# Changes to a nanobody designed against ribonuclease VapC

The target was ribonuclease VapC from an unclassified Candidatus Omnitrophota.

Target sequence: MTFLDTNVILRYFVWDDPVKGERARRLFARIHAGRERVMTSVLVVAEVVWVAESQYGYPKVKLIELLQRFLNTPNLEIDRKDLLLAAVNLFELQPIDFIDAYHAVLMQTLGIQQIYSYDTDFDHVAGLRRIEP

Starting nanobody, numbered sequentially along the chain: QVQLVESGGGLVQAGGSLRLSCAASGSVTSFDIFGWYRQAPGKQRELVAAINGIDITNYADSVKGRFTLSRDNAKNTVYLQMNSLKPEDTAVYYCNVGFGGDYWGQGTQVTVSS

Here is the predicted structure of the unmutated complex.
């Protein structure tokens, strides 16, 4: 079992470095074939999305497609992958960023209906009530 | 699943040009990362050019300035325009989609005669 760090996943997503991109492709080919088992965290996924969006300018529609394919990679373990997949769906349907979509899904799972936030994007999420401190 | 079909290979004299096409079908979209690779007899397969989901291209040093990779998203097709061909470019050329799986075409032969 090996942990995947943000920078390896970014080379695979973005391919801004052809040497590291090719090495990442080969690693993911081994993962898909079942020759490697890997894990990562929700925090790594969130960082990858944020960097791809803010530093590389990936639009939401492309981020959604990349996330769906990445999260469905066989032999890749992520704690609460179910929440990540639900967050991708909410990210697609609502004008909120991916991190906020994840937290909205987490709140729904935990039965938490109120959030202290200055971000009015949460007003678009059914079943959540945004309050300001 | 992704299916990739290369075409456009053939025999050409040194200094000539060829345009390779890779038609993709199945689960492909405009975000996919396409690569062209080549393998000469007795050599390892090597990256020639790649295009990412936001249309940034990268080239092997040996082909920079001579080869141009482009994409037609409406047709899910990528093109490799190969100009100023040299005998050293002789190889089987393969198209690859390496994200969300590792998918390869059957290859197309390019032969550059001196």
């Amino acid at each position: 079992m090996t942990f995947l760090d943000t920078n390896v996943i970014l080379r695979y997503f973005v391919w801004d470095d052809p040497v590291k991109g090719e090495r990442a492709r080969r690693l993911f080919a081994r993962i898909h074939a079942g020759r490697e088992r890997v894990m990562t965290s929700v925090l790594v996924v969130a960082e990858v999305v944020w960097v791809a969006e803010s530093q590389y300018g990936y639009p939401k529609v492309k981020l959604i497609e990349l996330l769906q394919r990445f999260l469905n990679t066989p032999n890749l373990e992520i704690d609460r992958k179910d929440l990540l997949l639900a967050a991708v769906n909410l990210f697609e349907l609502q004008p909120i960023d991916f991190i906020d979509a994840y937290h909205a899904v987490l709140m729904q799972t935990l039965g938490i209906q109120q959030i202290y936030s200055y971000d009015t994007d949460f007003d678009h999420v059914a079943g959540l009530r945004r309050i300001e401190p | 699943q992704v299916q990739l079909v290369e075409s456009g290979g053939g025999l050409v004299q040194a200094g000539g040009s060829l345009r390779l096409s890779c038609a993709a079908s199945g689960s492909v979209t405009s975000f996919d990362i396409f690569g062209w690779y080549r393998q000469a007899p007795g050599k390892q397969r090597e990256l020639v050019a790649a295009i990412n989901g936001i249309d940034i291209t990268n080239y092997a040093d040996s082909v920079k300035g001579r080869f141009t990779l482009s994409r037609d998203n409406a047709k899910n097709t990528v093109y490799l325009q190969m100009n100023s061909l040299k005998p050293e470019d002789t190889a089987v050329y393969y198209c690859n989609v390496g994200f969300g799986g590792d998918y390869w075409g059957q290859g197309t032969q390019v032969t550059v005669s001196s």

Every structure and effect reported here came from computational prediction rather than measurement.

## 1. Mutant F31T/G53A

Carrying F31T and G53A, the nanobody was predicted to bind more strongly than the starting design. In CDR1, T31 lay against target K62, E65 and L66, as the larger phenylalanine had. In CDR2, A53 kept the backbone hydrogen bond to target K62. The unchanged contacts did not explain the gain or show which change supplied it. Both were carried forward.

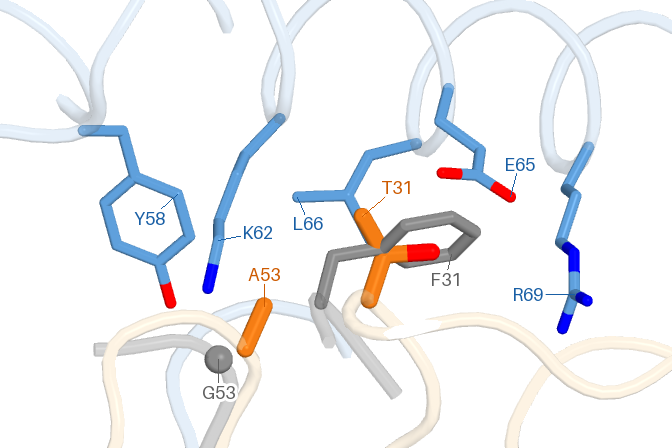
F31T and G53A near target K62, E65 and L66, with old side chains gray, new ones orange and target residues blue. The close-ups each come from a single predicted structure, whose polar contacts are dashed; the text goes by what most predictions agree on, which may be fewer bonds.

## 2. Mutant T29D/T31M

The binder bearing T29D and T31M was predicted to hold the target far less well than the best design so far. In CDR1, T29 had hydrogen-bonded to target E65, and T31 had touched target K62, E65 and L66. The mutant could not be placed reliably. An aspartate beside E65 may have been repelled, although its effect was not isolated.

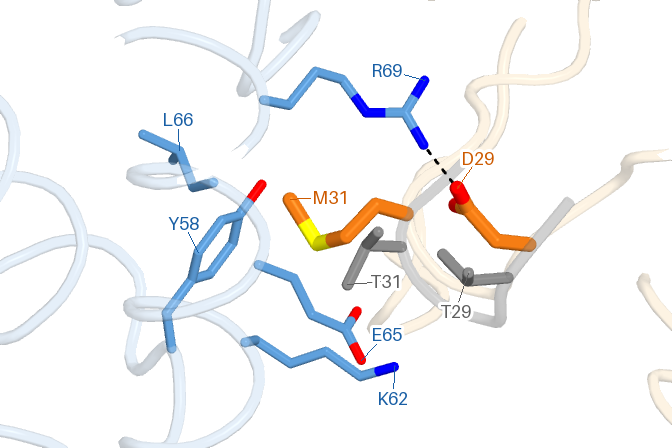
T29D and T31M near target K62, E65 and L66.

## 3. Mutant N52M

Relative to the best design so far, N52M made the nanobody a far poorer predicted binder. N52 in CDR2 had rested against target V14 and hydrogen-bonded to its backbone and to target Y58. No dependable bound arrangement emerged with methionine. Its side chain lacks asparagine's amide, so losing these bonds was a plausible cause.

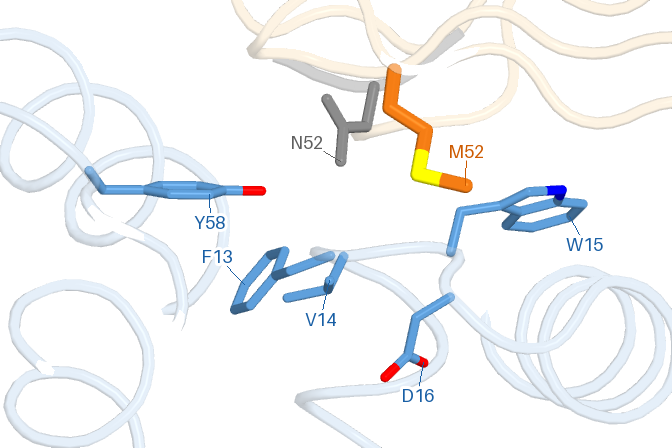
N52M near target V14, W15 and Y58.

## 4. Mutant Y59K/F99R

With Y59K and F99R, predicted affinity fell far below that of the best design so far. F99 in CDR3 had nestled among target Y12, F13, L66 and R69. Arginine retained only R69, bringing two positive charges together. Binder Y59 in CDR2 had merely grazed target P18, and lysine found no stable partner. Binder N52 also lost its hydrogen bond to target Y58. Charge in a largely hydrophobic site was the likelier problem, though neither change was tested alone.

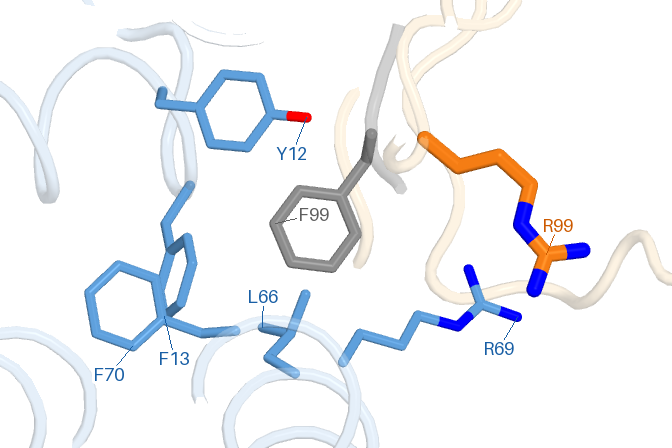
F99R near target Y12, F13, L66 and R69.

## 5. Mutant S27E

In the modelled complex, S27E was roughly affinity-neutral relative to the best design so far. S27 in CDR1 had only brushed target R69, whereas E27 hydrogen-bonded to it through the backbone. The new carboxylate formed no salt bridge, which may be why it added little. Serine was retained.

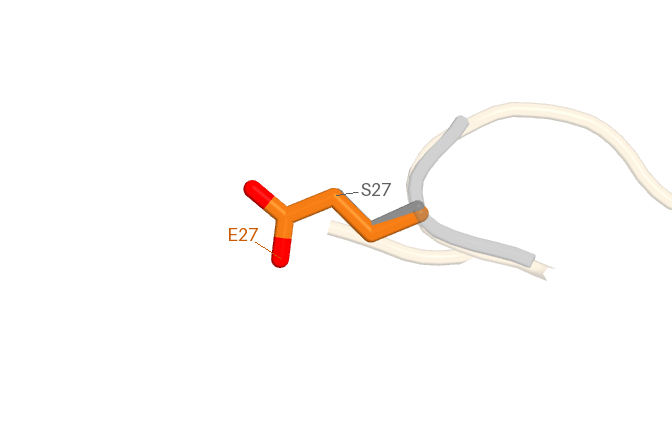
S27E, with no target residue close enough to be drawn.

## 6. Mutant F99I/D102N

The predicted consequence of F99I and D102N was weaker binding than in the best design so far. In CDR3, I99 preserved phenylalanine's contacts with target Y12, F13, L66 and R69. N102 still touched target A29, but the salt bridge to target R25 became a hydrogen bond. Binder G100 also lost its backbone bond to target Y12. The missing charge pair offered a likely but unproven explanation.

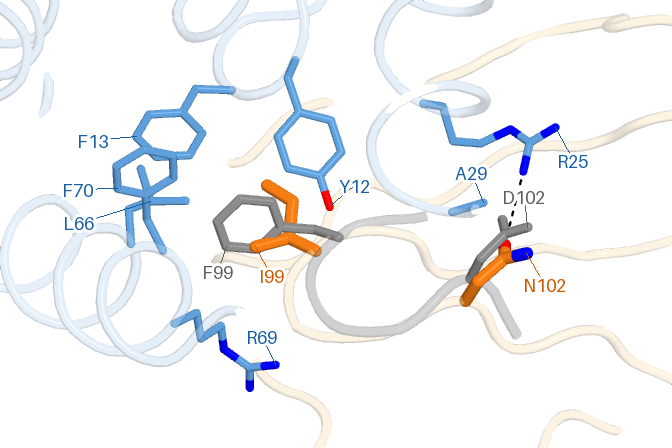
F99I and D102N near target Y12, F13, R25 and A29.

## 7. Mutant D32Y/I33S

Carrying D32Y and I33S, the nanobody was expected to bind far more weakly than the best design so far. In CDR1, Y32 leaned on target R69 without replacing aspartate's salt bridge. S33 scarcely reached target F13 and W15, which isoleucine had packed against. Hydrogen bonds to target Y12 and Y58 also disappeared elsewhere. Lost charge pairing and lost hydrophobic contact could each have contributed.

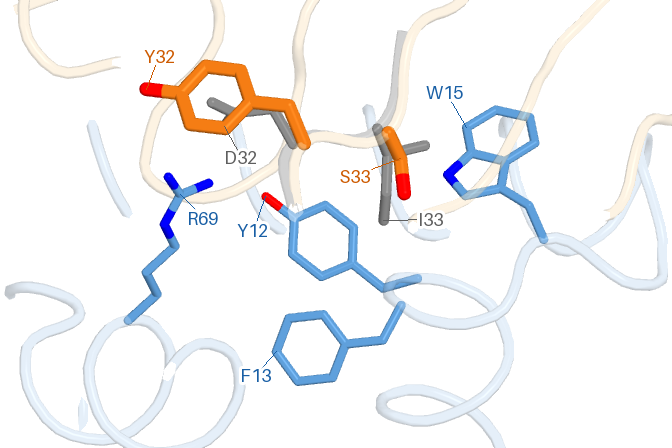
D32Y and I33S near target F13, W15 and R69.

## 8. Mutant N58W

The binder bearing N58W was predicted to hold the target less well than the best design so far. N58 in CDR2 had hydrogen-bonded to the backbone of target W15 and touched target D16 and P18. Tryptophan kept only P18, and binder framework residue L47 lost contact with target W15 and P18. The bulky ring apparently both removed a polar anchor and disturbed neighboring packing.

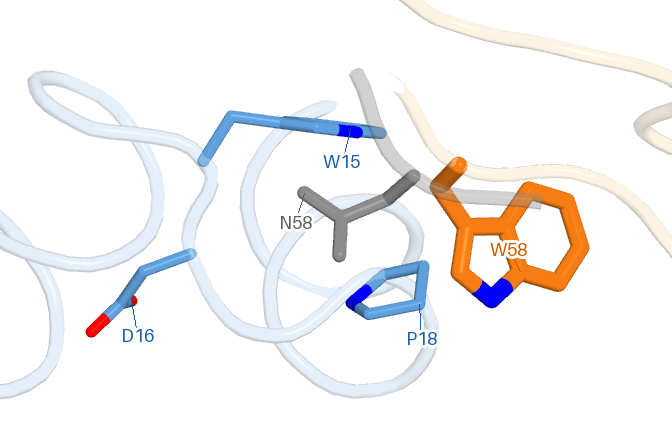
N58W near target W15, D16 and P18.

## 9. Mutant N52L/G100N

Relative to the best design so far, N52L and G100N made the nanobody a much poorer predicted binder. Binder N52 had hydrogen-bonded to target V14 and Y58, and the backbone of G100 in CDR3 to target Y12. The mutant's position on the target was uncertain. Leucine, like methionine, cannot make the amide's bonds, but G100N may also have contributed.

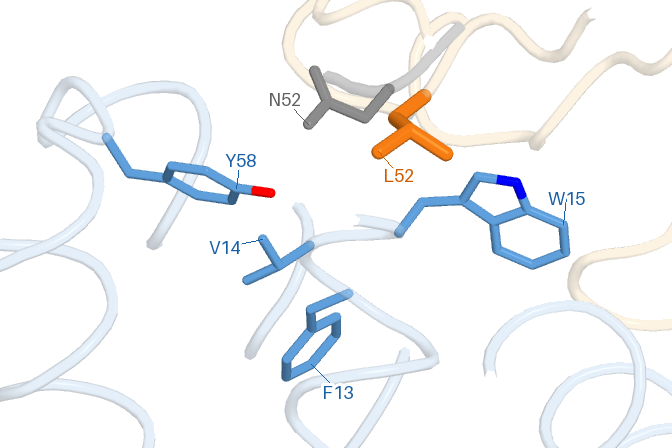
N52L near target V14, W15 and Y58.

## 10. Mutant I54P/F99H

With I54P and F99H, computed affinity dropped sharply from that of the best design so far. I54 in CDR2 had lain against target Y58, and binder F99 against target Y12, F13, L66 and R69. No trustworthy complex was obtained. Proline may have distorted CDR2, and the more polar histidine may have suited its hydrophobic surroundings poorly.

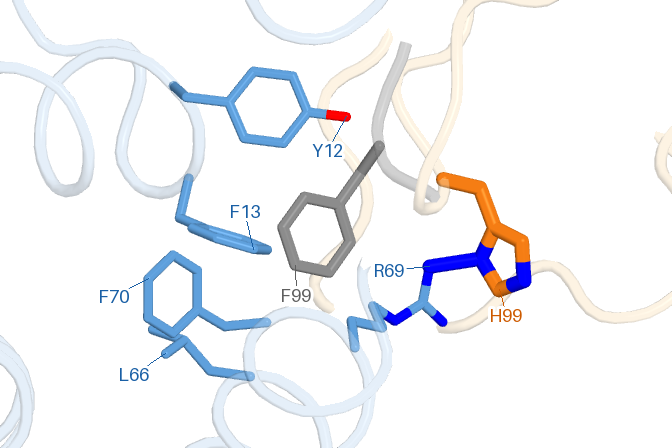
F99H near target Y12, F13, L66 and R69.

## 11. Mutant N58F/G100S

In the modelled complex, N58F with G100S greatly reduced affinity relative to the best design so far. Binder F58 touched target P18 but, like tryptophan, lost the bond to the target W15 backbone. Binder S100 hydrogen-bonded to target R69, whereas glycine had bonded to target Y12. Binder F99 gained a backbone bond to Y12 as G98 lost one, and binder N52 released target Y58. The loss of CDR2 hydrogen bonds may have outweighed the new contacts.

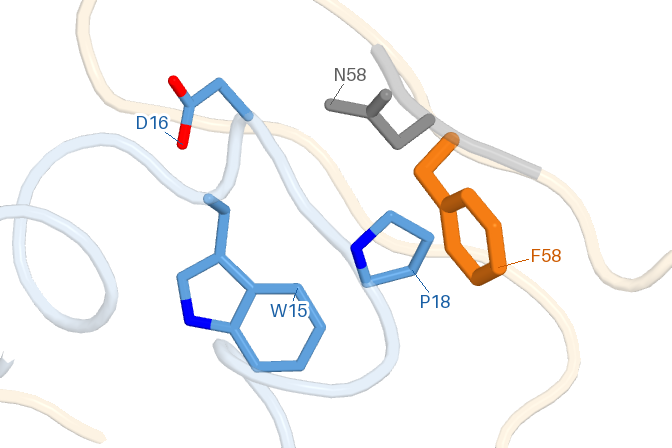
N58F near target W15, D16 and P18.

## 12. Mutant T31N/G101L

The predicted consequence of T31N and G101L was much weaker binding than in the best design so far. Binder N31 kept contact with target E65 but lost K62 and L66, perhaps for want of threonine's methyl group. In CDR3, L101 skimmed target H32, as glycine had. Binder F99 also separated from target Y12, and binder N52 lost its bond to target Y58. The effect could not be assigned to either change.

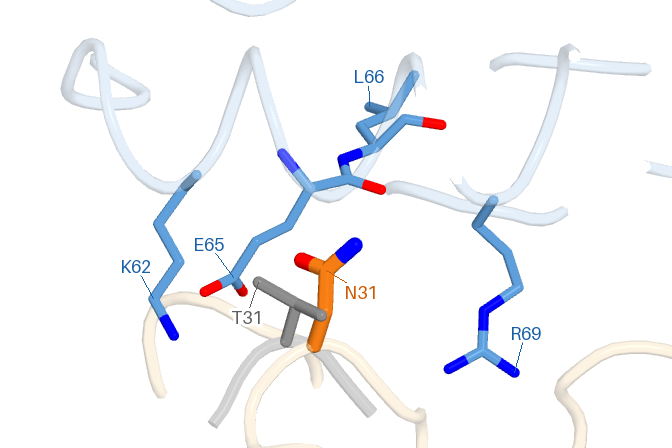
T31N near target K62, E65 and L66.

## 13. Mutant S27T/N96G

Carrying S27T and N96G, the nanobody was predicted to be a far weaker binder than the best design so far. Binder S27 had made only marginal contact with target R69, as had N96 in CDR3 with target R25. The mutant had no reliable placement, and those slight contacts did not explain the result. Glycine might have loosened the base of CDR3.

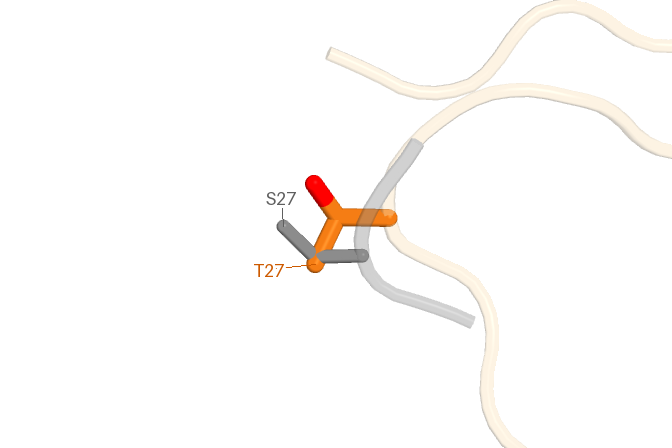
S27T, with no target residue near enough to be shown.

## 14. Mutant G100I

The binder bearing G100I was predicted to hold the target better than the best design so far. I100 kept glycine's backbone hydrogen bond to target Y12 and added packing against target F28, H32 and T73. The branched hydrophobic side chain probably covered surface that glycine had left open. This apparently outweighed the loss of binder G98's bond to target Y12 and of packing by binder I33 and D102 against target F13 and A29, respectively. G100I was carried forward.

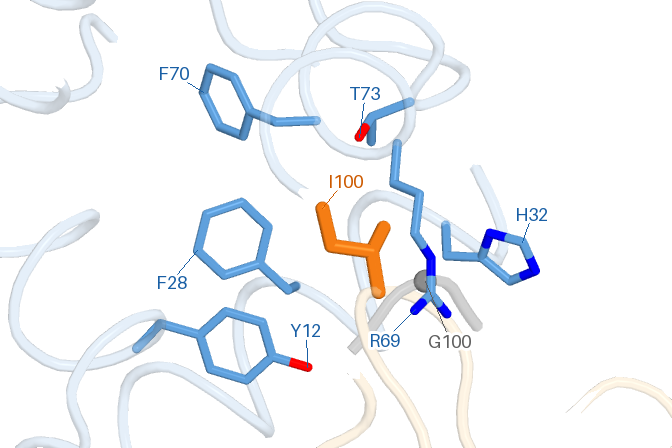
G100I near target Y12, F28, H32 and T73.

## 15. Mutant G98S/F99I

Relative to the best design so far, G98S and F99I made the nanobody a better predicted binder. Binder S98 settled against target Y12, which glycine had hardly reached. Binder I99 kept target Y12, F13 and R69 but not L66, and its backbone bond moved from R69 to Y12. Binder I100 gave up its own bond to Y12 and gained contact with R69.

F99I had earlier been part of a weaker predicted binder, alongside D102N and before G100I, so its effect may have depended on its neighbors. Neither change was isolated, and both were carried forward.

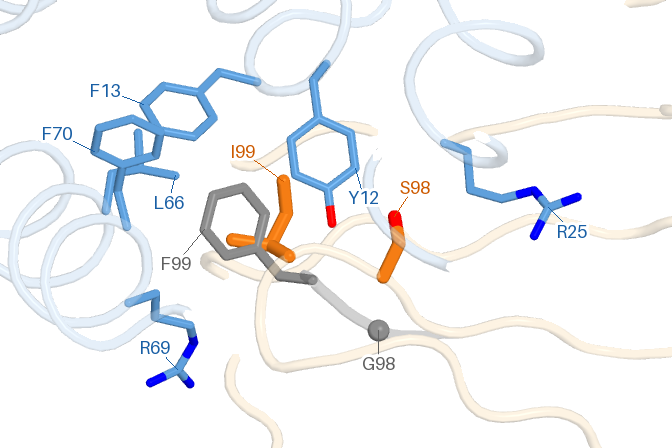
G98S and F99I near target Y12, F13, L66 and R69.

## 16. Mutant A50L

With A50L, predicted affinity stayed about level with the best design so far. Alanine and leucine both touched target W15 from this CDR2 position. Binder S30 gained a backbone bond to target K62 and binder I33 regained target F13, while binder L47 and N58 lost target P18. These shifts may have cancelled out. Alanine was retained.

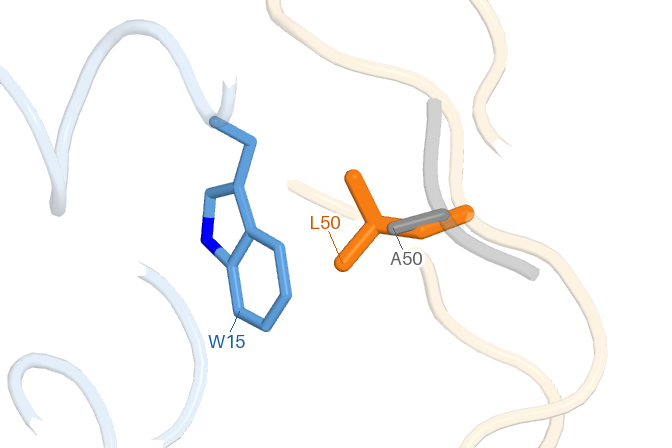
A50L near target W15.

## The final design and what the predictions favored

The best design overall carried F31T, G53A, G98S, F99I and G100I. It was predicted to bind far better than the starting nanobody, with a confidently modelled interface.

Final sequence: QVQLVESGGGLVQAGGSLRLSCAASGSVTSTDIFGWYRQAPGKQRELVAAINAIDITNYADSVKGRFTLSRDNAKNTVYLQMNSLKPEDTAVYYCNVSIIGDYWGQGTQVTVSS

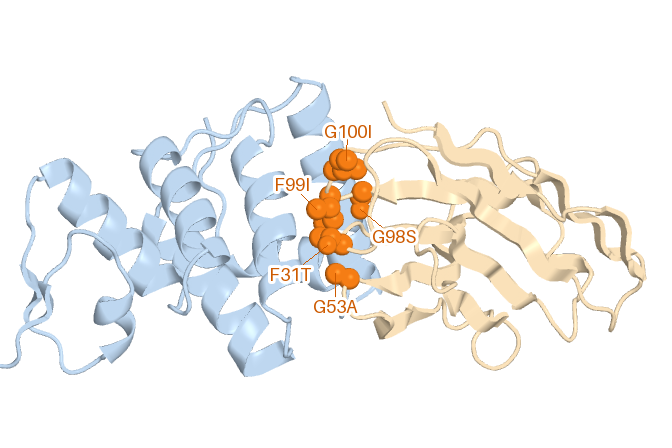
The final complex, with the target pale blue, the binder pale orange and side chains that differ from the start as orange spheres.

The predictions favored hydrophobic side chains at binder positions 99 and 100, around target Y12, F13 and R69, with a small serine at 98. G100I was the only gain traced to a single change. In CDR2, they favored N52 and N58, whose amides could bond to the target backbone at V14 and W15. Evidence from paired changes also supported acidic D32 and D102 opposite target R69 and R25, compact T31 beside target E65 and L66, and hydrophobic I33 against target W15.

The predictions argued most directly against nonpolar or aromatic replacements for the two CDR2 asparagines. Mutants that removed either salt bridge, put arginine or histidine at binder position 99, or placed aspartate beside target E65 also fared worse, although each carried a second change.